User: I have two chains to work from.
Target, ribonuclease H from Rhodospirillum rubrum: MSAAAGDEIKRVRVDMFTDGACSGNPGPGGWGTILRWGDTEKELWGGETPTTNNRMELMAVIRGLEALRRPVTVTIHTDSRYVHDGITGWIHGWKRNGWKTAAKKPVKNEDLWRRLDAALGTHDISWQWVRGHSGHVENERADELARRGTSEARQGKVDGQSSTIL
Starting binder, an 83-residue minibinder: QKKKKKKKKKKKLKEFLKRVYKDPEFYKQKRKYLRNNPKAKGLTAEEFLKRNEDFFVDEFRYYFPDVKDDDEAEQYYQIYLQQ
Where does the binder sit, and what does the site look like?

Reply: The target surface is strongly charged and polar. Acidic residues D19, E57, D79 and D143 lie near basic R81, R131 and R147, with K105 and K108 further along and a polar stretch at T52, N53 and N54. The binder covers it mainly with three helices. On helix 2, K32 forms salt bridges with D19, E57 and D79, while R35 pairs with D143. Helix 4 carries D54, D58, E59 and Y62 across the middle, and helix 5 brings E74 to K108. None of this has been tested at the bench: the structures and the effect of every edit are model predictions.

User: Start with helix 4. Binder D54 hydrogen-bonds to the backbone of target N54 and packs against that residue. What does D54F do?

Reply: Computed binding goes down, so the starting design stays the running best. The model no longer places F54 with confidence, and the aspartate's contacts with target N54 can't be counted on. A likely reason is polarity: phenylalanine's side chain can't hydrogen-bond, and this part of the target is polar.

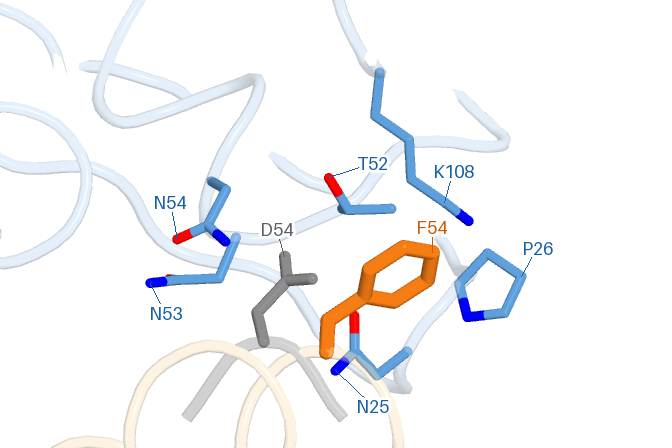
D54F, with the old side chain in gray, the new one in orange and target residues including T52, N53, N54 and K108 in blue. In every panel, a dashed line is a polar contact in that particular model; the discussion ignores those that don't recur across predictions.

User: Same position, different side chain: D54E keeps the acid but adds length. How does that step fare?

Reply: Computed binding goes up, and D54E becomes the running best. E54 hydrogen-bonds to the side chains of target T52 and N54 and to the backbone of N53 and N54, still packing on N54. The longer acid probably reaches more of this polar stretch. The gain comes despite losses elsewhere: D23 gives up its salt bridge with R131, E53 its salt bridge with K108, and R35 its packing on R147. The backbone of binder N36 picks up a hydrogen bond to S23.

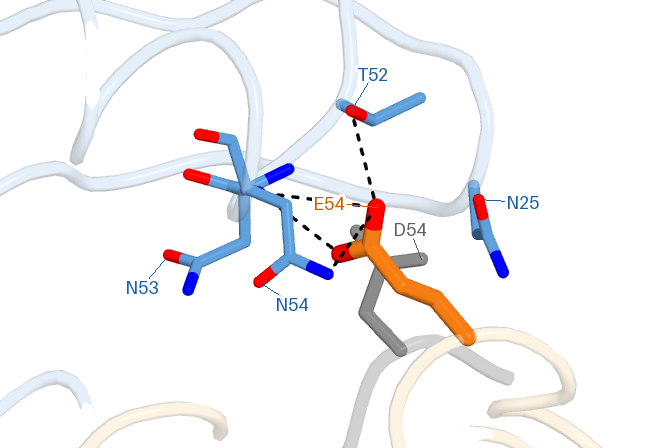
D54E beside target residues N25, T52, N53 and N54.

User: Now helix 2. N36 packs on target A21 and R147, and its backbone bonds to S23. What happens with N36Q?

Reply: Computed binding barely moves, and the running best is unchanged. Q36 keeps the packing on A21 and the backbone hydrogen bond to S23, but loses its contact with R147. Glutamine is also an uncharged amide, only longer, which may be why so little changes.

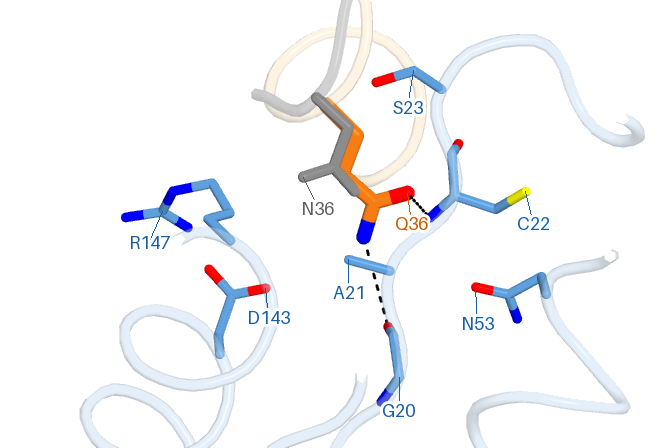
N36Q near target residues A21, C22, S23 and R147.

User: Next, two edits together on helix 4: E54K + E59W. E54 holds the T52 to N54 stretch, and E59 now has a salt bridge with target R81.

Reply: Computed binding goes down sharply, and the pair is dropped. Neither new side chain has a dependable position against the target. Both edits remove an acid that was making contacts, one of them facing a positive charge, so lost charge and polarity may well be to blame. The step can't say which edit does more of the damage.

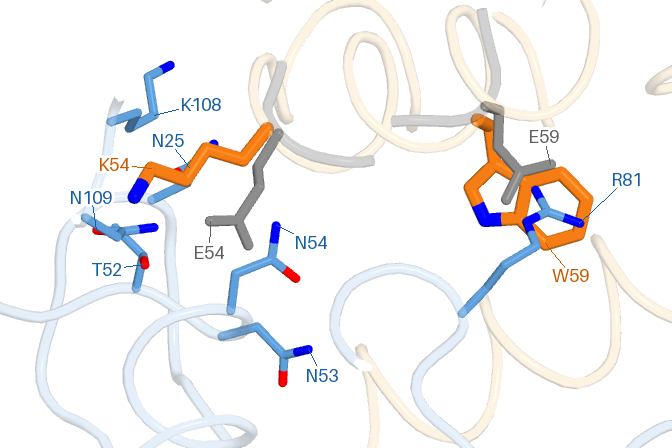
E54K + E59W laid onto the earlier design's pose, with target residues N53, N54, R81 and K108 among those drawn.

User: One turn along from E54 is D58, which hydrogen-bonds to target N54. What about D58N?

Reply: Up goes computed binding, and D58N joins D54E in the running best. N58 keeps the hydrogen bond to N54 and also packs on Y82. Since both neighbors are uncharged, a neutral amide may simply suit them better than an acid. Around it, E25 gains a hydrogen bond to the backbone of G132 and E59 now packs on R81, while N37 stops packing on S23.

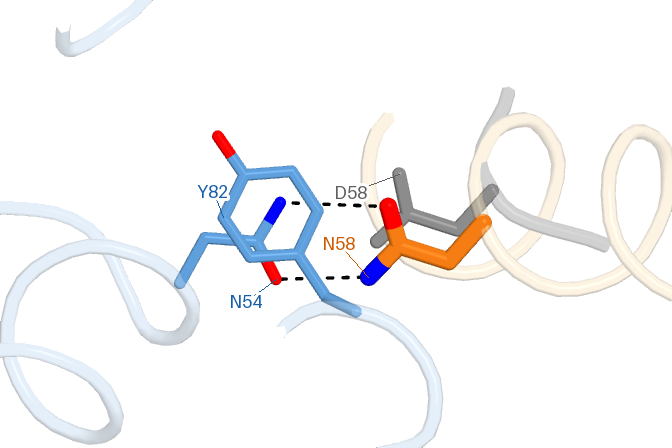
D58N with target residues N54 and Y82.

User: Further down helix 4, Y62 lays its ring against target R81. If Y62Q takes the ring away, what follows?

Reply: Computed binding goes down, and Y62 stays. Q62 still packs on R81, so the contact isn't lost outright. What has gone is the aromatic ring, and a flat ring often sits well against an arginine; that is the likeliest reason. Two other contacts disappear as well, E25 with the backbone of G132 and E59 packing on R81, while N37 regains its packing on S23.

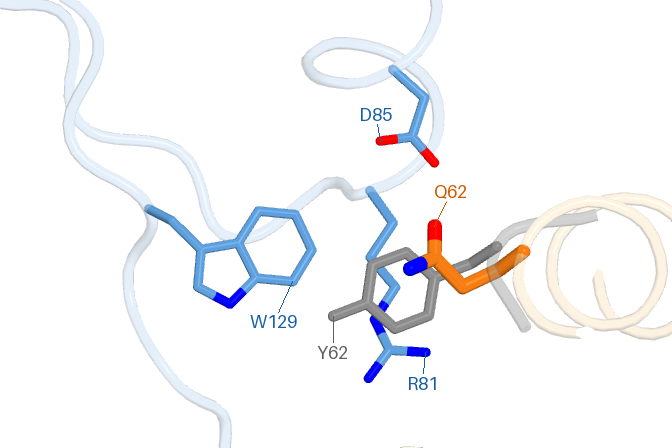
Y62Q near target residues R81, D85 and W129.

User: On to helix 5, where D70 packs on target K108 and E74 forms a salt bridge with it. The step is D70P + E74N.

Reply: This one costs a lot: computed binding goes down steeply, and the running best holds. Neither P70 nor N74 is placed with confidence. Both edits strip a negative charge from beside a lysine, which would be expected to hurt. With the two made together, their shares can't be separated.

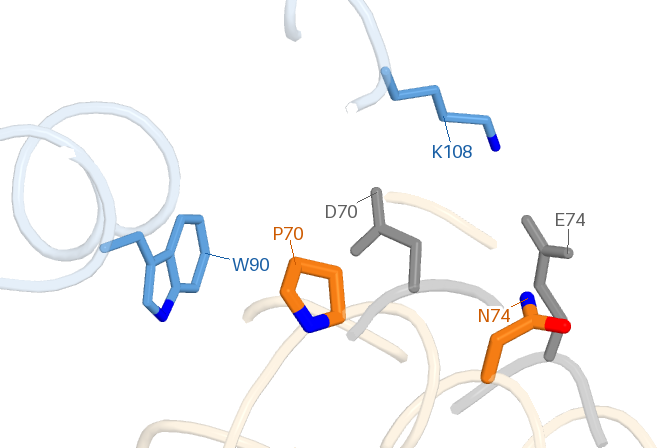
D70P + E74N beside target residues W90 and K108.

User: Back to helix 2. R35 has a salt bridge with target D143, though it also lies close to R147, which carries the same charge. Does R35Y help or hurt?

Reply: It hurts badly. Computed binding goes down by a large margin, and R35 is kept. Y35 has no reliable placement in the model. Tyrosine has no positive charge to offer D143, and that loss seems to outweigh any relief from sitting near R147.

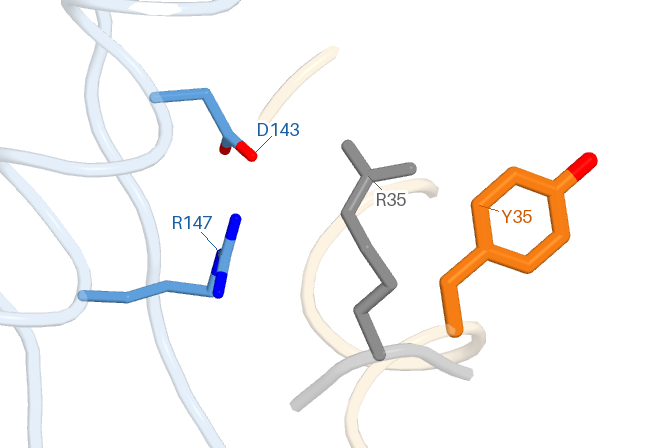
R35Y laid onto the earlier design's pose, with target residues D143 and R147.

User: Try N36 again, this time with a large ring: N36F. At this point N36 packs on target S23 and also bonds to it through its backbone.

Reply: Computed binding goes down heavily, and the edit isn't carried forward. The model can't settle F36 against the target. Glutamine was tolerated here, so extra length alone isn't the obvious problem; a bulky, greasy ring beside polar S23 is the more likely one.

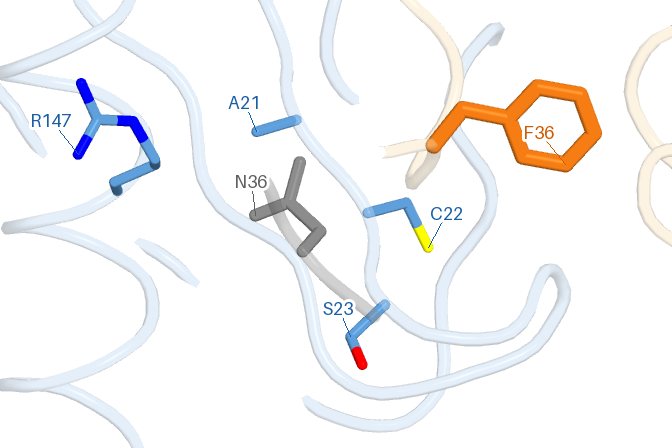
N36F laid onto the earlier design's pose, near target residues A21, C22, S23 and R147.

User: And Y62 again, with Y62H, a smaller ring that is also more polar?

Reply: Computed binding goes up, and Y62H enters the running best. H62 still packs on R81, and now both packs on D85 and hydrogen-bonds to it. Histidine keeps an aromatic ring, which glutamine lacked, and adds a polar partner for D85, which tyrosine didn't reach. That combination probably explains the gain.

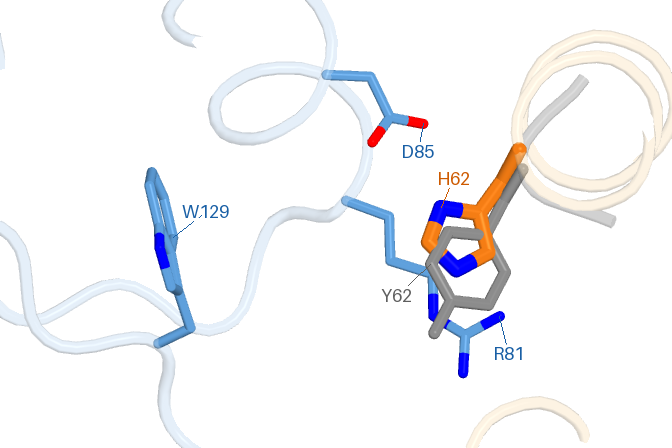
Y62H with target residues R81, D85 and W129.

User: The next step pairs N58D, which restores the original acid, with D69G. D69 sits in the loop before helix 5, packing on target T101 and hydrogen-bonding to the backbone of A102.

Reply: Computed binding goes down a great deal, and both edits are set aside. D58 keeps its hydrogen bond to N54 but not its packing on Y82. G69 has no lasting contact with the target, as expected once the side chain is gone. N36 also loses S23 and H62 stops packing on D85, while D71 gains a salt bridge with K105. The pair doesn't show how much each edit costs.

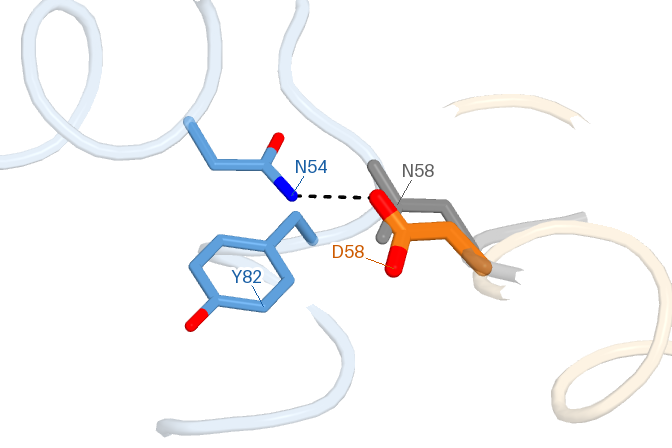
N58D, one of the step's two edits, beside target residues N54 and Y82.

User: What about Y33F on helix 2? It removes just a hydroxyl.

Reply: Hardly any change in computed binding, so Y33 stays. Neither the tyrosine nor the phenylalanine holds a steady contact with the target, which fits the flat result.

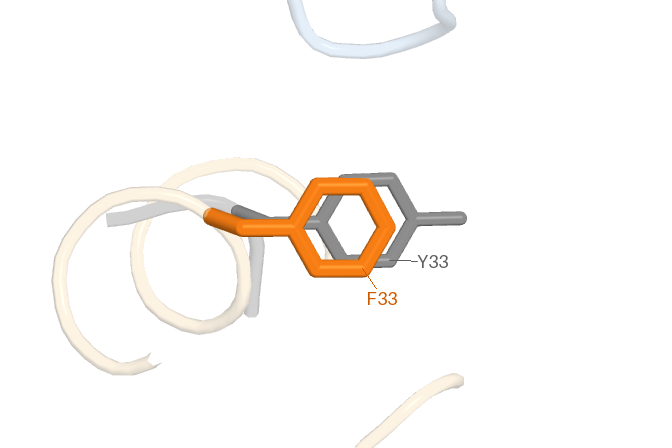
Y33F, with no target residue close enough to be drawn.

User: E25, near the start of helix 2, packs on R81 and hydrogen-bonds to the backbone of G132, but lies close to acidic D79. How does E25D do?

Reply: Computed binding stays about level, and E25 is kept. That is surprising from the contacts alone: D25 keeps the G132 bond and adds salt bridges with R81 and R131, plus a hydrogen bond to W129. The contacts don't explain why this brings no gain, a reminder that a longer list of them needn't mean tighter predicted binding.

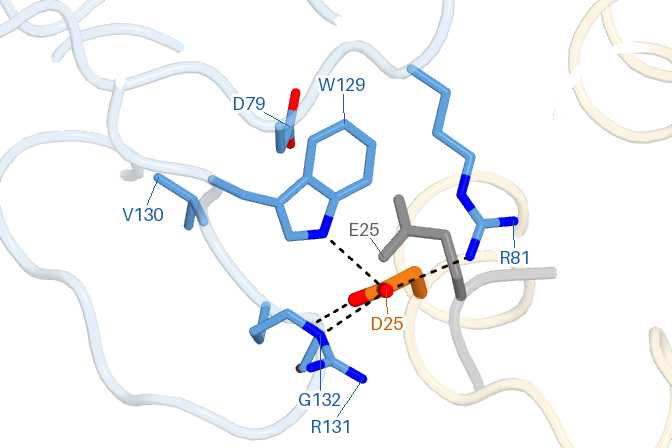
E25D among target residues D79, R81, W129, R131 and G132.

User: Its neighbor P24 packs on target H133. What does P24Q do?

Reply: Very little; computed binding is about the same, and the running best stands. Q24 loses H133 and finds no steady partner. Nearby, N36 shifts its packing from S23 to R147, and N37 gains a hydrogen bond to the backbone of C22. These small exchanges may offset one another.

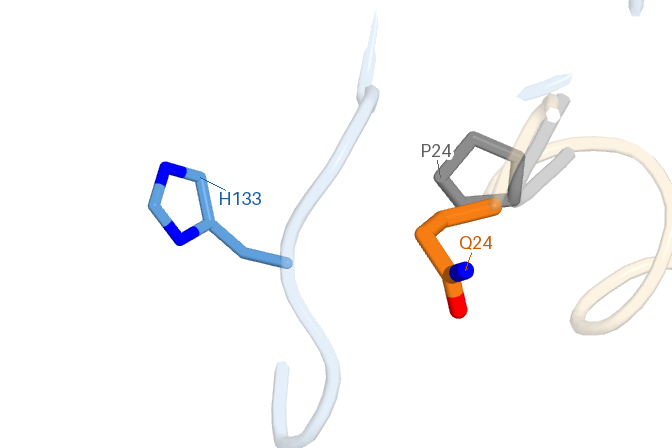
P24Q near target residue H133.

User: Now E54D + N58D, which puts both original acids back on helix 4 while H62 stays.

Reply: Computed binding goes down strongly, and E54 and N58 remain. D54 gives up all its contacts with N25, T52, N53 and N54 for a salt bridge with K108. D58 keeps both its hydrogen bond to N54 and its packing on Y82. The visible loss is therefore at position 54, where the shorter acid probably reaches less of the polar stretch, but the pair still can't assign the blame.

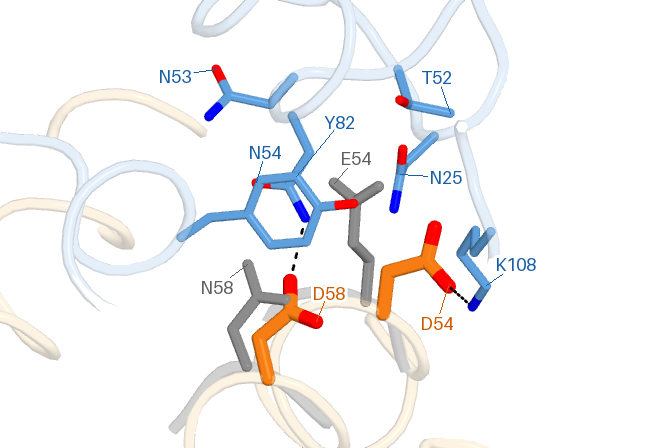
E54D + N58D with target residues N25, T52, N54, Y82 and K108 among those drawn.

User: N36 once more: N36D swaps the amide for an acid of similar size. N36 is packing on C22 and S23.

Reply: No real change in computed binding, and N36 stays. D36 trades that packing for a hydrogen bond from its backbone to S23, and K32 loses its salt bridge with E57. A small polar residue of similar size seems to be tolerated here, charged or not.

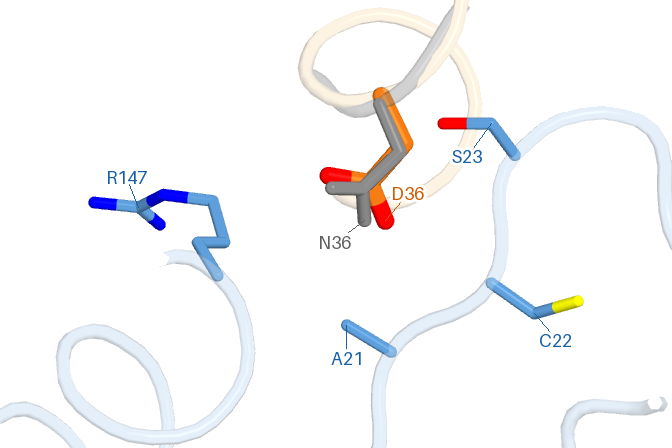
N36D beside target residues A21, C22, S23 and R147.

User: Then E59N + I79V. E59 has the salt bridge with R81, and I79 on helix 5 touches nothing on the target.

Reply: Computed binding goes up, and both edits join the running best. N59 replaces the salt bridge with a hydrogen bond to R81, and V79, like I79, makes no steady contact. N36 also packs on R147 and F55 on N53, while K32 loses E57. The contacts don't clearly explain the gain, and it can't be credited to either edit alone.

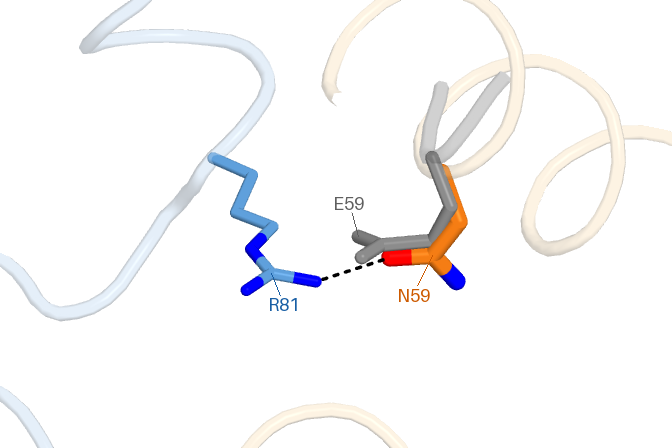
E59N, one of the step's two edits, with target residue R81.

User: So which design comes out on top overall, and how does it compare with the start?

Reply: The best is the last running best, carrying D54E, D58N, E59N, Y62H and I79V. Its computed binding is far above the starting design's, and the model is confident of its interface.
Final binder: QKKKKKKKKKKKLKEFLKRVYKDPEFYKQKRKYLRNNPKAKGLTAEEFLKRNEEFFVNNFRHYFPDVKDDDEAEQYYQVYLQQ

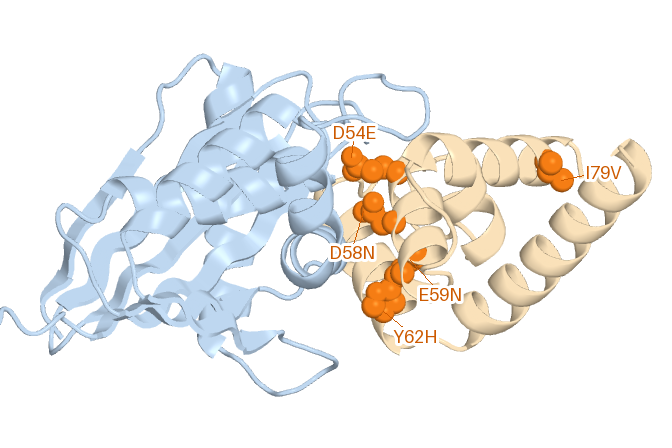
The whole final complex, with the target in pale blue, the binder in pale orange and the side chains that differ from the start as orange spheres.

User: What does this target want from a binder, then?

Reply: The predictions favor matching its charges and polar groups one region at a time. Facing the acids, they favor positive side chains on helix 2: K28 pairs with D79, K32 with D19 and D79, and R35 with E140 and D143. Only R35 was tested, and tyrosine there was very costly.

In the middle of helix 4, position 54 favors glutamate, which spans N25 to N54; phenylalanine did worse, as did lysine and a return to aspartate, though those two came with other edits. Position 58 favors a neutral asparagine beside N54 and Y82. Position 62 favors an aromatic ring that can also hydrogen-bond, and histidine meets both R81 and D85. Asparagine at 59 looks acceptable against R81, but its own value is unproven because I79V came with it.

Near K105 and K108, the predictions favor keeping the acids D70, D71 and E74, and keeping D69 on T101 and A102. The evidence there comes from paired edits, and D71 was never changed.

Position 36 accepts asparagine, glutamine or aspartate but not phenylalanine. Positions 24, 25 and 33 barely respond to the changes tried. Above all, the predictions advise against large hydrophobic side chains at the polar spots, and against removing a charge that already faces its opposite without a polar replacement.